# Fitting a minibinder to a bacterial polyketide cyclase

One phenylalanine stands out on the target, a bacterial polyketide cyclase: all three helices of our 65-residue starting minibinder touch it. It belongs to a largely nonpolar helical stretch that forms one side of the site, with strands and loops forming the other.

Target sequence: MAHARETVDGTKSQQEAFDYLADFSNTAHWDPGIVRAEKLTDGPIGVGTQFRVEANFMGRTTPLVYVMTAYEPPSRFVVSGENSTVTSLDEITVEAVGDGSRVTYDAELTLKGAAKLFDPLLGLAFGRIADKAIAGLRKALNP

Starting binder: MAAILAVFFEELGERAKRVNEKIAAEFVARFPKEFPEHAEDIDDEEFLSLALKYFRKFLREKRKQ

Backbone model:
Amino acid sequence: MAHARETVDGTKSQQEAFDYLADFSNTAHWDPGIVRAEKLTDGPIGVGTQFRVEANFMGRTTPLVYVMTAYEPPSRFVVSGENSTVTSLDEITVEAVGDGSRVTYDAELTLKGAAKLFDPLLGLAFGRIADKAIAGLRKALNP
Amino acid sequence: MAAILAVFFEELGERAKRVNEKIAAEFVARFPKEFPEHAEDIDDEEFLSLALKYFRKFLREKRKQ
């Protein structure tokens, strides 16, 4: 299992930052590891909303389906992603700071089955990937 | 956030399906030592690519034993 918790200040208001991030299809715009993201479920975003997120590595793509498991506008949401190899858990909180906002992104990745044997390699890689995603998040929150 | 690692570990896991716990543990113990002290200087995709390349080489060496 690997875990990262990072805080980013931005110029978007609490409501604007929350709405942008809670629409998880926007991850394709700020996370450099994501090539496509789309909402799978109809209706407004809330608990039970699903997103398909596609990552690319060396010309290969893999989808994860994320399910929103907590939705507390304008301050907090949780999405849980899964495929046959990994489980991902992302908690996002948003605070108002003056006219802007402070976003805390808490990400956890867990390997499944035989892949658990490679946990030390996950530990080596996770921080690097998270740092790049947070840099993209910072840019998106400070347009 | 870390969805690119899902792709990486799917690739690694598919190649690892036919290895036992001893082989996987040996790779994990050796891989950090095979990277030079400049590992932080390379791009993340290059880092993951090198890890896969080394794992493939490691498996070929084990099959010759």
């Amino acid at each position: 299992m690997a875990h990262a918790r990072e805080t980013v200040d931005g110029t978007k208001s609490q409501q604007e930052a929350f709405d942008y991030l809670a629409d998880f299809s926007n991850t394709a715009h700020w996370d450099p590891g994501i090539v496509r993201a789309e909402k799978l479920t109809d209706g407004p975003i809330g608990v039970g909303t699903q997103f398909r997120v596609e990552a690319n590595f060396m010309g290969r793509t893999t989808p994860l389906v994320y399910v929103m498991t907590a939705y507390e506008p304008p301050s907090r949401f949780v999405v849980s992603g899964e495929n046959s190899t990994v489980t991902s858990l992302d908690e996002i909180t948003v605070e108002a700071v003056g006219d802007g906002s402070r976003v805390t992104y808490d990400a956890e990745l867990t390997l499944k089955g035989a892949a658990k044997l490679f946990d030390p390699l996950l530990g080596l890689a996770f921080g690097r990937i998270a740092d790049k995603a947070i840099a993209g998040l910072r840019k998106a929150l400070n347009p | 956030m870390a969805a690119i690692l899902a792709v990486f570990f799917e690739e690694l896991g598919e190649r690892a399906k036919r290895v036992n716990e001893k082989i996987a543990a040996e790779f994990v113990a050796r891989f950090p030592k095979e990277f030079p002290e400049h590992a932080e200087d390379i791009d993340d995709e290059e880092f993951l690519s090198l890890a896969l390349k080394y794992f493939r080489k490691f498996l070929r060496e084990k099959r010759k034993q």

That residue is the target's Phe118. All structures and effects on binding reported here are computational predictions, not experimental measurements. Substitutions are always in the binder, and each round is compared with the parent sequence, the best design up to that point.

## The strand face and the helical rim

Round 1 combines p.Val7Ala and p.Asp44Ser, and the modelled interface improves. In the binder's first helix, Val7 touches target Ala55, Phe57 and Thr62, while alanine keeps only Phe57. In the third helix, Ser44 stays against target Arg128 and Ile129 but gives up the aspartate's salt bridge to Arg128. Smaller side chains may let the helices settle more comfortably, though neither substitution can be credited alone. Both enter the parent sequence.

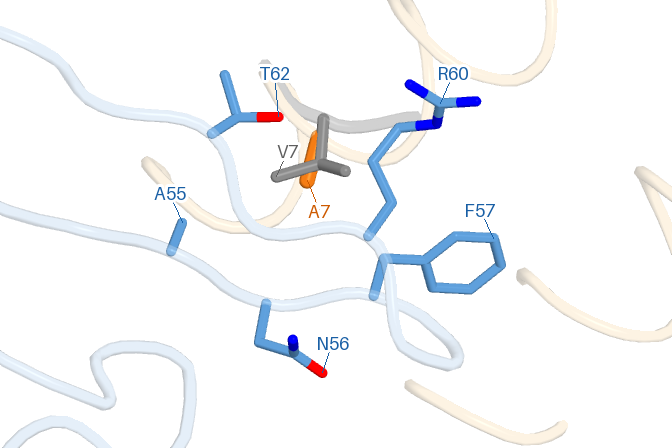
The p.Val7Ala substitution beside target Ala55, Phe57 and Thr62, with the old side chain gray, the new one orange and target residues blue. The close-ups each come from a single predicted structure, whose polar contacts are dashed; some don't hold up in repeat predictions, and the text doesn't count them.

Round 2 pairs p.Asn20Ile with p.Glu45Asp and gives a far poorer predicted binder. In the parent, the binder's loop residue Asn20 only grazes target Leu117, and its third-helix Glu45 only grazes target Phe57. The variant cannot be placed reliably on the target, a result such faint contacts do not explain.

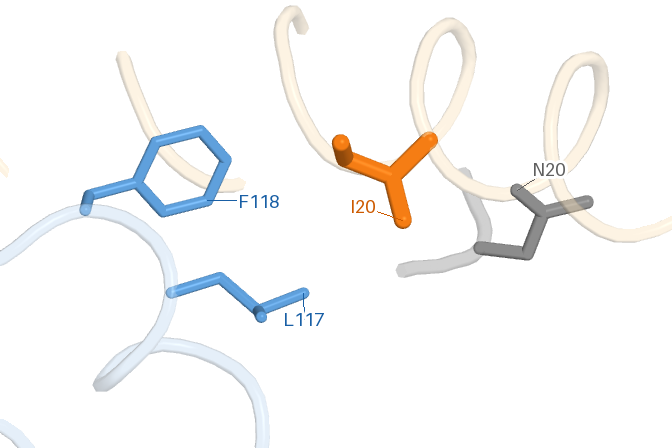
The p.Asn20Ile substitution near target Leu117 and Phe118.

## The aromatic residues of the first helix

With p.Phe9Ser and p.Leu52Phe in round 3, the modelled interface deteriorates sharply. Binder Phe9 nestles among target Leu111, Phe118, Leu121 and Leu122, whereas Leu52, in the third helix, just brushes target Phe57 and Met58. No dependable bound arrangement emerges for the variant. Putting a small polar serine in a greasy hollow is the likelier cause, but the added bulk at position 52 may contribute.

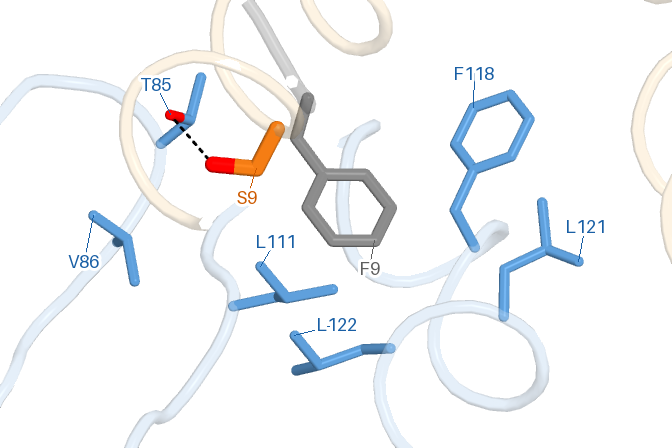
The p.Phe9Ser substitution among target Leu111, Phe118, Leu121 and Leu122.

Round 4 tests p.Phe8Gln alone, and the result is a poorer predicted binder. The binder's phenylalanine spans target Phe57 and Leu121, linking the two sides of the site. With glutamine, the binder's placement becomes uncertain. A polar amide is probably a poor replacement for a ring fitted between nonpolar neighbours.

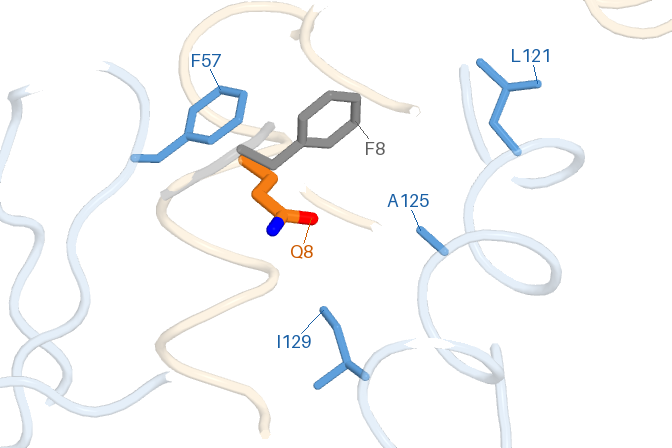
The p.Phe8Gln substitution with target Phe57, Leu121, Ala125 and Ile129.

## Along the target's strands and loops

In round 5, p.Ala7Leu and p.Ala16Gln make the modelled interface deteriorate. Binder Leu7 reaches beyond target Phe57 to Asn56, Arg60, Thr61 and Thr62, while Gln16 loses the alanine's contact with target Phe118. Binder Met1 also trades its backbone hydrogen bond to target Asp90 for one to Asp31. The leucine may displace the helix, although the paired change leaves this open. Touching more residues does not guarantee a better fit.

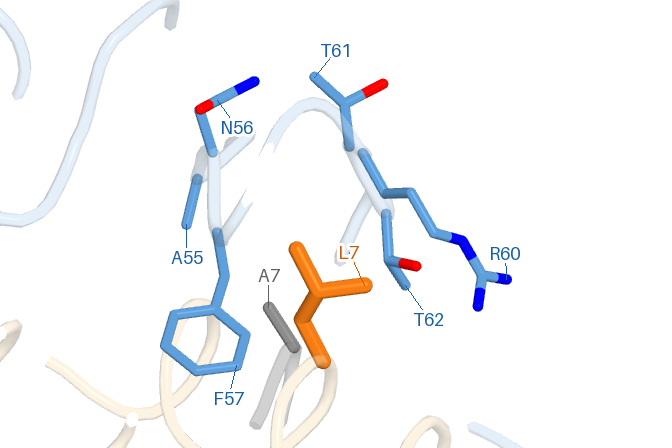
The p.Ala7Leu substitution beside target Asn56, Phe57, Arg60, Thr61 and Thr62.

Round 6, p.Glu10Leu with p.Asn20Gln, yields a poorer predicted binder. The binder's Glu10, in the first helix, hydrogen-bonds to target Thr62. Leucine cannot do so and rests against target Thr85 instead, while binder Gln20 makes no lasting contact with the target. The lost hydrogen bond is a plausible cost, though it is not isolated here.

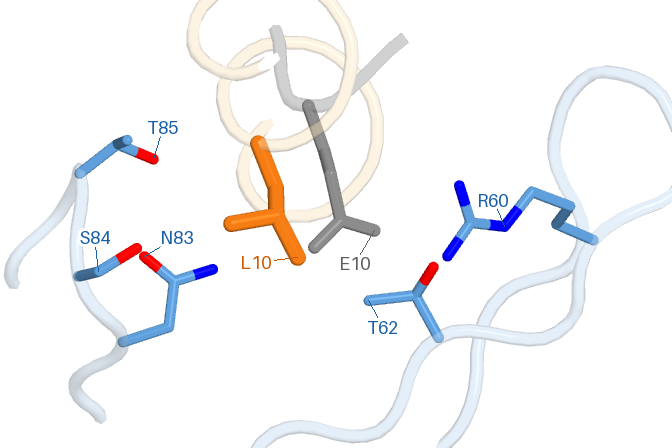
The p.Glu10Leu substitution near target Arg60, Thr62 and Thr85.

## The second helix and target Leu117

Round 7 introduces p.Ala24Ile, and the modelled interface improves greatly. In the parent's second helix, Ala24 reaches only target Leu117, whereas isoleucine covers both Leu117 and Phe118. The larger branched side chain probably fills spare room and shields this nonpolar surface from water. The parent sequence takes on Ile24.

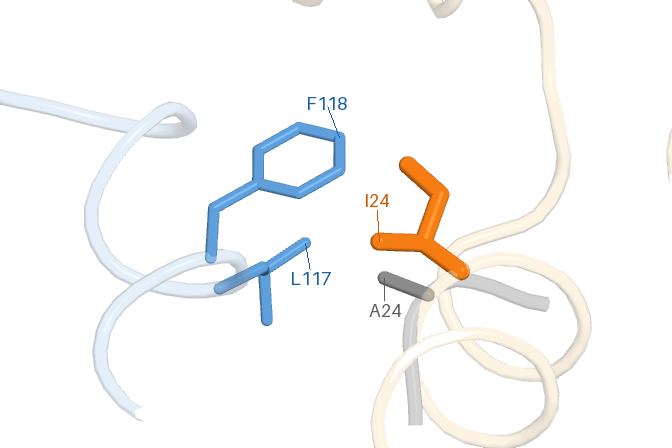
The p.Ala24Ile substitution against target Leu117 and Phe118.

## The N-terminal pocket and the middle of the site

Round 8 brings p.Met1Lys together with p.Leu48Tyr, producing a much poorer predicted binder. The binder's Met1 lies among target Tyr105, Ala107, Ala130 and Ile134, with its backbone bonded to Asp90. Lysine keeps Tyr105 but shifts toward Phe126 and Ile129, its backbone now bonded to Asp31. In the third helix, binder Tyr48 retains the leucine's contacts with target Phe57 and Ile129 and adds a hydrogen bond to the backbone of Ala125. That bond does not rescue the pair, perhaps because a charged lysine suits the pocket badly or the tyrosine crowds its neighbours.

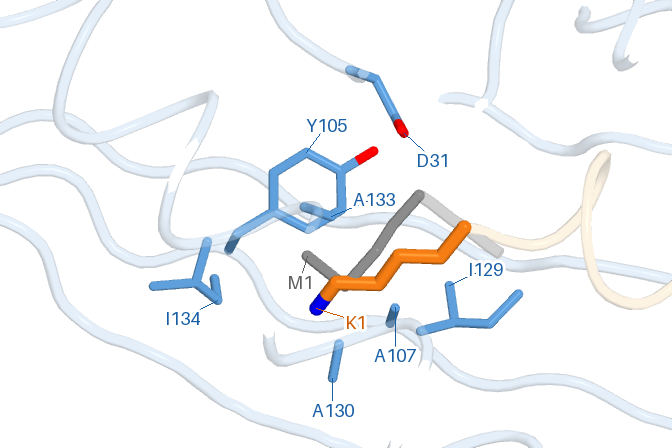
The p.Met1Lys substitution with target Asp31, Tyr105, Ala107, Ala130 and Ile134.

The modelled interface deteriorates severely with p.Phe8Trp in round 9. Tryptophan keeps target Phe57 but loses Leu121, and binder Met1 slips away from target Asp90 and Ile134. Taken with the glutamine result, this suggests that position 8 depends on shape as well as nonpolar character.

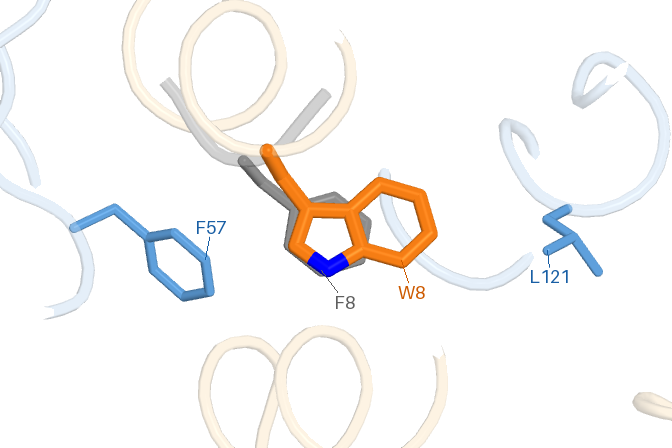
The p.Phe8Trp substitution beside target Phe57 and Leu121.

Round 10, p.Met1Pro, makes a poorer predicted binder. Proline touches only target Ala133, giving up the methionine's pocket and its backbone bond to Asp90. Binder Ala2, Ala6 and Ala7 lose contacts too. A short, rigid ring presumably cannot reach where the flexible methionine does.

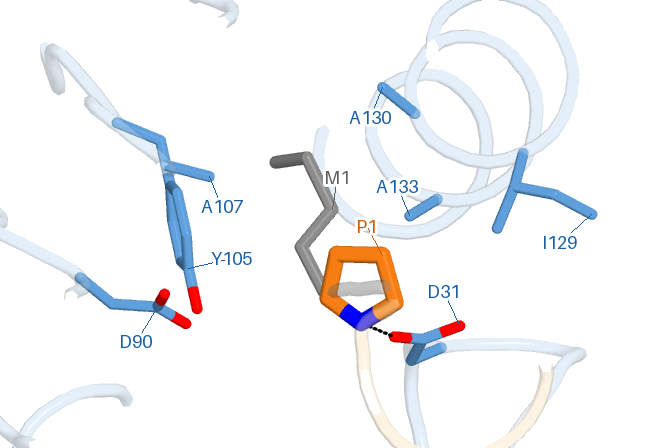
The p.Met1Pro substitution near target Asp90, Tyr105, Ala107 and Ala133.

## The polar edge at target Arg60

Round 11 reverses a charge with p.Glu10Arg, and the modelled interface deteriorates. In the current parent, binder Glu10 forms a salt bridge with target Arg60 as well as its hydrogen bond to Thr62. Arginine keeps a bond to Thr62 but brings positive charge close to Arg60, and binder Met1 again loses target Asp90. Repulsion is a reasonable explanation, and both this variant and the leucine one fit a preference for an acidic side chain.

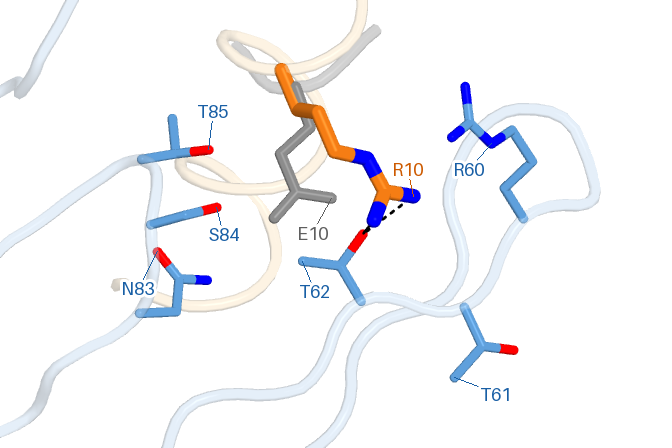
The p.Glu10Arg substitution beside target Arg60, Thr62 and Thr85.

## Around target Leu121 and Phe118

The p.Ala51Leu variant of round 12 is a poorer predicted binder. Either side chain at this third-helix position touches target Leu121. With leucine, however, binder Phe8 and Phe9 both lose Leu121 while binder Phe27 gains it. The extra bulk seems to disturb an already occupied space.

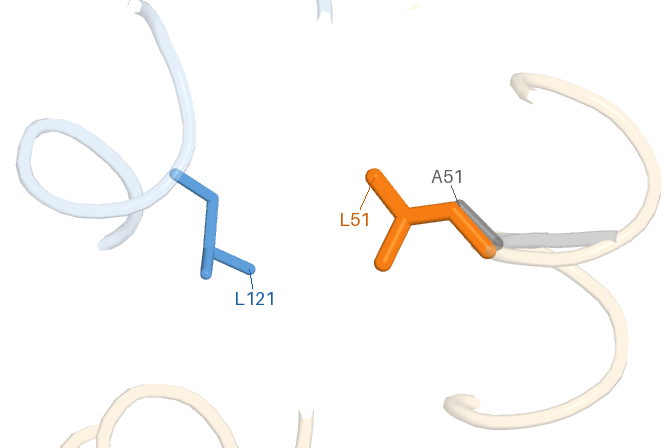
The p.Ala51Leu substitution next to target Leu121.

In round 13, p.Gly13Met gives a better predicted binder. Glycine, in the binder's first helix, has no persistent contact with the target, whereas methionine reaches target Ala114, Ala115 and Phe118. It probably covers unused nonpolar surface, and replacing glycine may also steady the helix. Met13 joins the parent sequence.

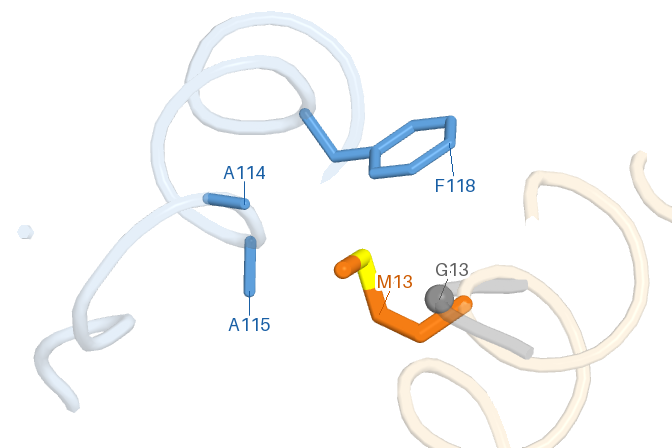
The p.Gly13Met substitution against target Ala114, Ala115 and Phe118.

## The start of the first helix

Round 14 couples p.Ile4Leu with p.Leu5Ala, leaving the modelled interface about as good as before. Binder residue 4 keeps target Ile129 and exchanges Gly33 for Ala55. Binder Ala5 only skims target Leu109, Phe126 and Ile129, against which the leucine sat firmly. Binder Met1 also loses its bond to target Asp90, so that bond appears dispensable in some settings. The contacts do not explain why these losses cost so little, and the parent is retained.

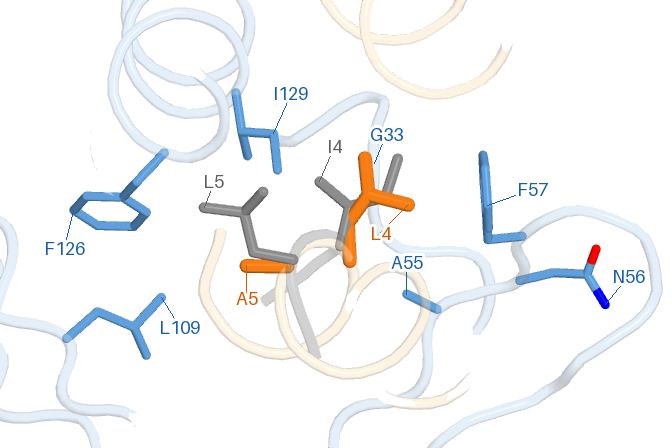
The p.Ile4Leu and p.Leu5Ala substitutions with target Gly33, Ala55, Leu109, Phe126 and Ile129.

When round 15 combines p.Met1Pro and p.Phe8Trp, the modelled interface deteriorates. Proline touches target Ile129 and Ala130 but lacks the methionine's backbone bonds to Asp90 and Tyr105. Tryptophan this time holds both target Phe57 and Leu121 and adds Ala125. The penalty is milder than for tryptophan alone in the earlier parent, so the ring's fit may depend on how the rest of the helix sits.

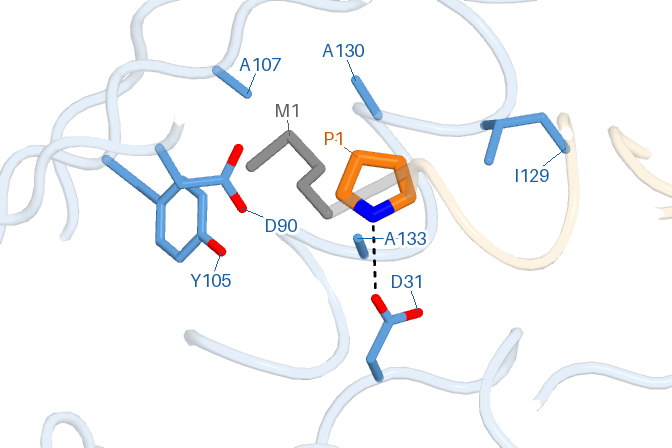
The p.Met1Pro substitution near target Asp90, Tyr105, Ile129 and Ala130.

## The third helix and its preceding loop

Round 16, p.Ser49Thr, is neither a better nor a poorer predicted binder to any clear degree. The binder's serine lightly brushes target Phe57 and Met58, and threonine makes firmer contact with Met58. An extra methyl group at this margin apparently adds little, and Ser49 stays.

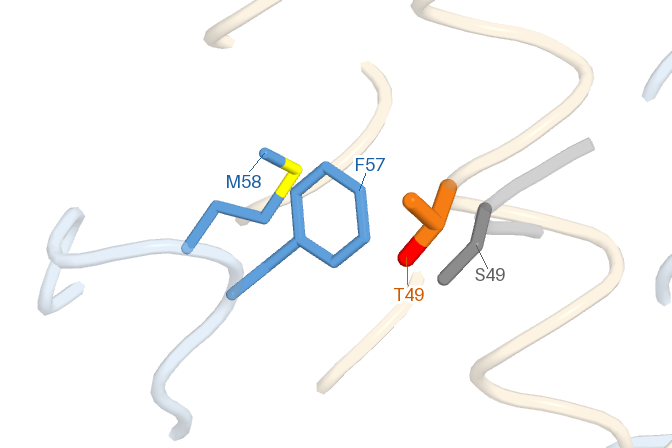
The p.Ser49Thr substitution beside target Phe57 and Met58.

With p.Ala39Thr in round 17, the modelled interface is essentially unchanged. This binder loop residue goes from glancing contact with target Arg128 to a backbone hydrogen bond with it. Such a bond may do little more than replace one to water, and the substitution is not kept.

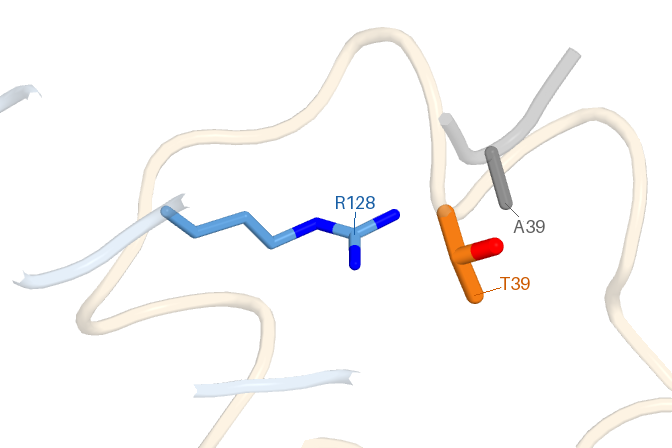
The p.Ala39Thr substitution near target Arg128.

## The whole interface

The best design is the round 13 sequence, carrying p.Val7Ala, p.Gly13Met, p.Ala24Ile and p.Asp44Ser. It is a far better predicted binder than the starting design, and its interface is modelled with confidence.

Final binder: MAAILAAFFEELMERAKRVNEKIIAEFVARFPKEFPEHAEDIDSEEFLSLALKYFRKFLREKRKQ

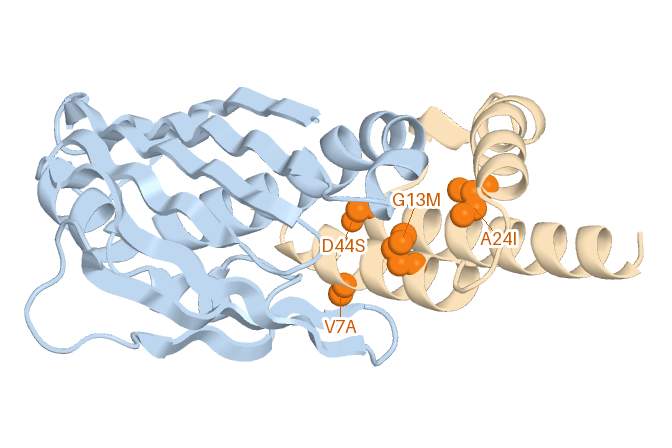
The final complex, with the target pale blue, the binder pale orange and side chains that differ from the start shown as orange spheres.

The predictions favor nonpolar coverage of the target's surface from Ala114 to Phe118, most clearly by isoleucine at binder position 24 and then by methionine at 13. They favor phenylalanine at binder position 8, between target Phe57 and Leu121, and, on less direct evidence, at 9, among target Leu111, Phe118, Leu121 and Leu122. Methionine at binder position 1 suits the pocket by target Tyr105, and glutamate at 10 suits the polar edge by target Arg60 and Thr62. Small residues at binder positions 7 and 44 are favored as a pair.

The predictions argue against glutamine or tryptophan at binder position 8, proline at 1, positive charge at 10 and leucine at 51. Extra contacts at the margins, through binder positions 39 and 49, make little modelled difference. Added bulk is favored where it reaches uncovered nonpolar surface on the target without dislodging the side chains already there.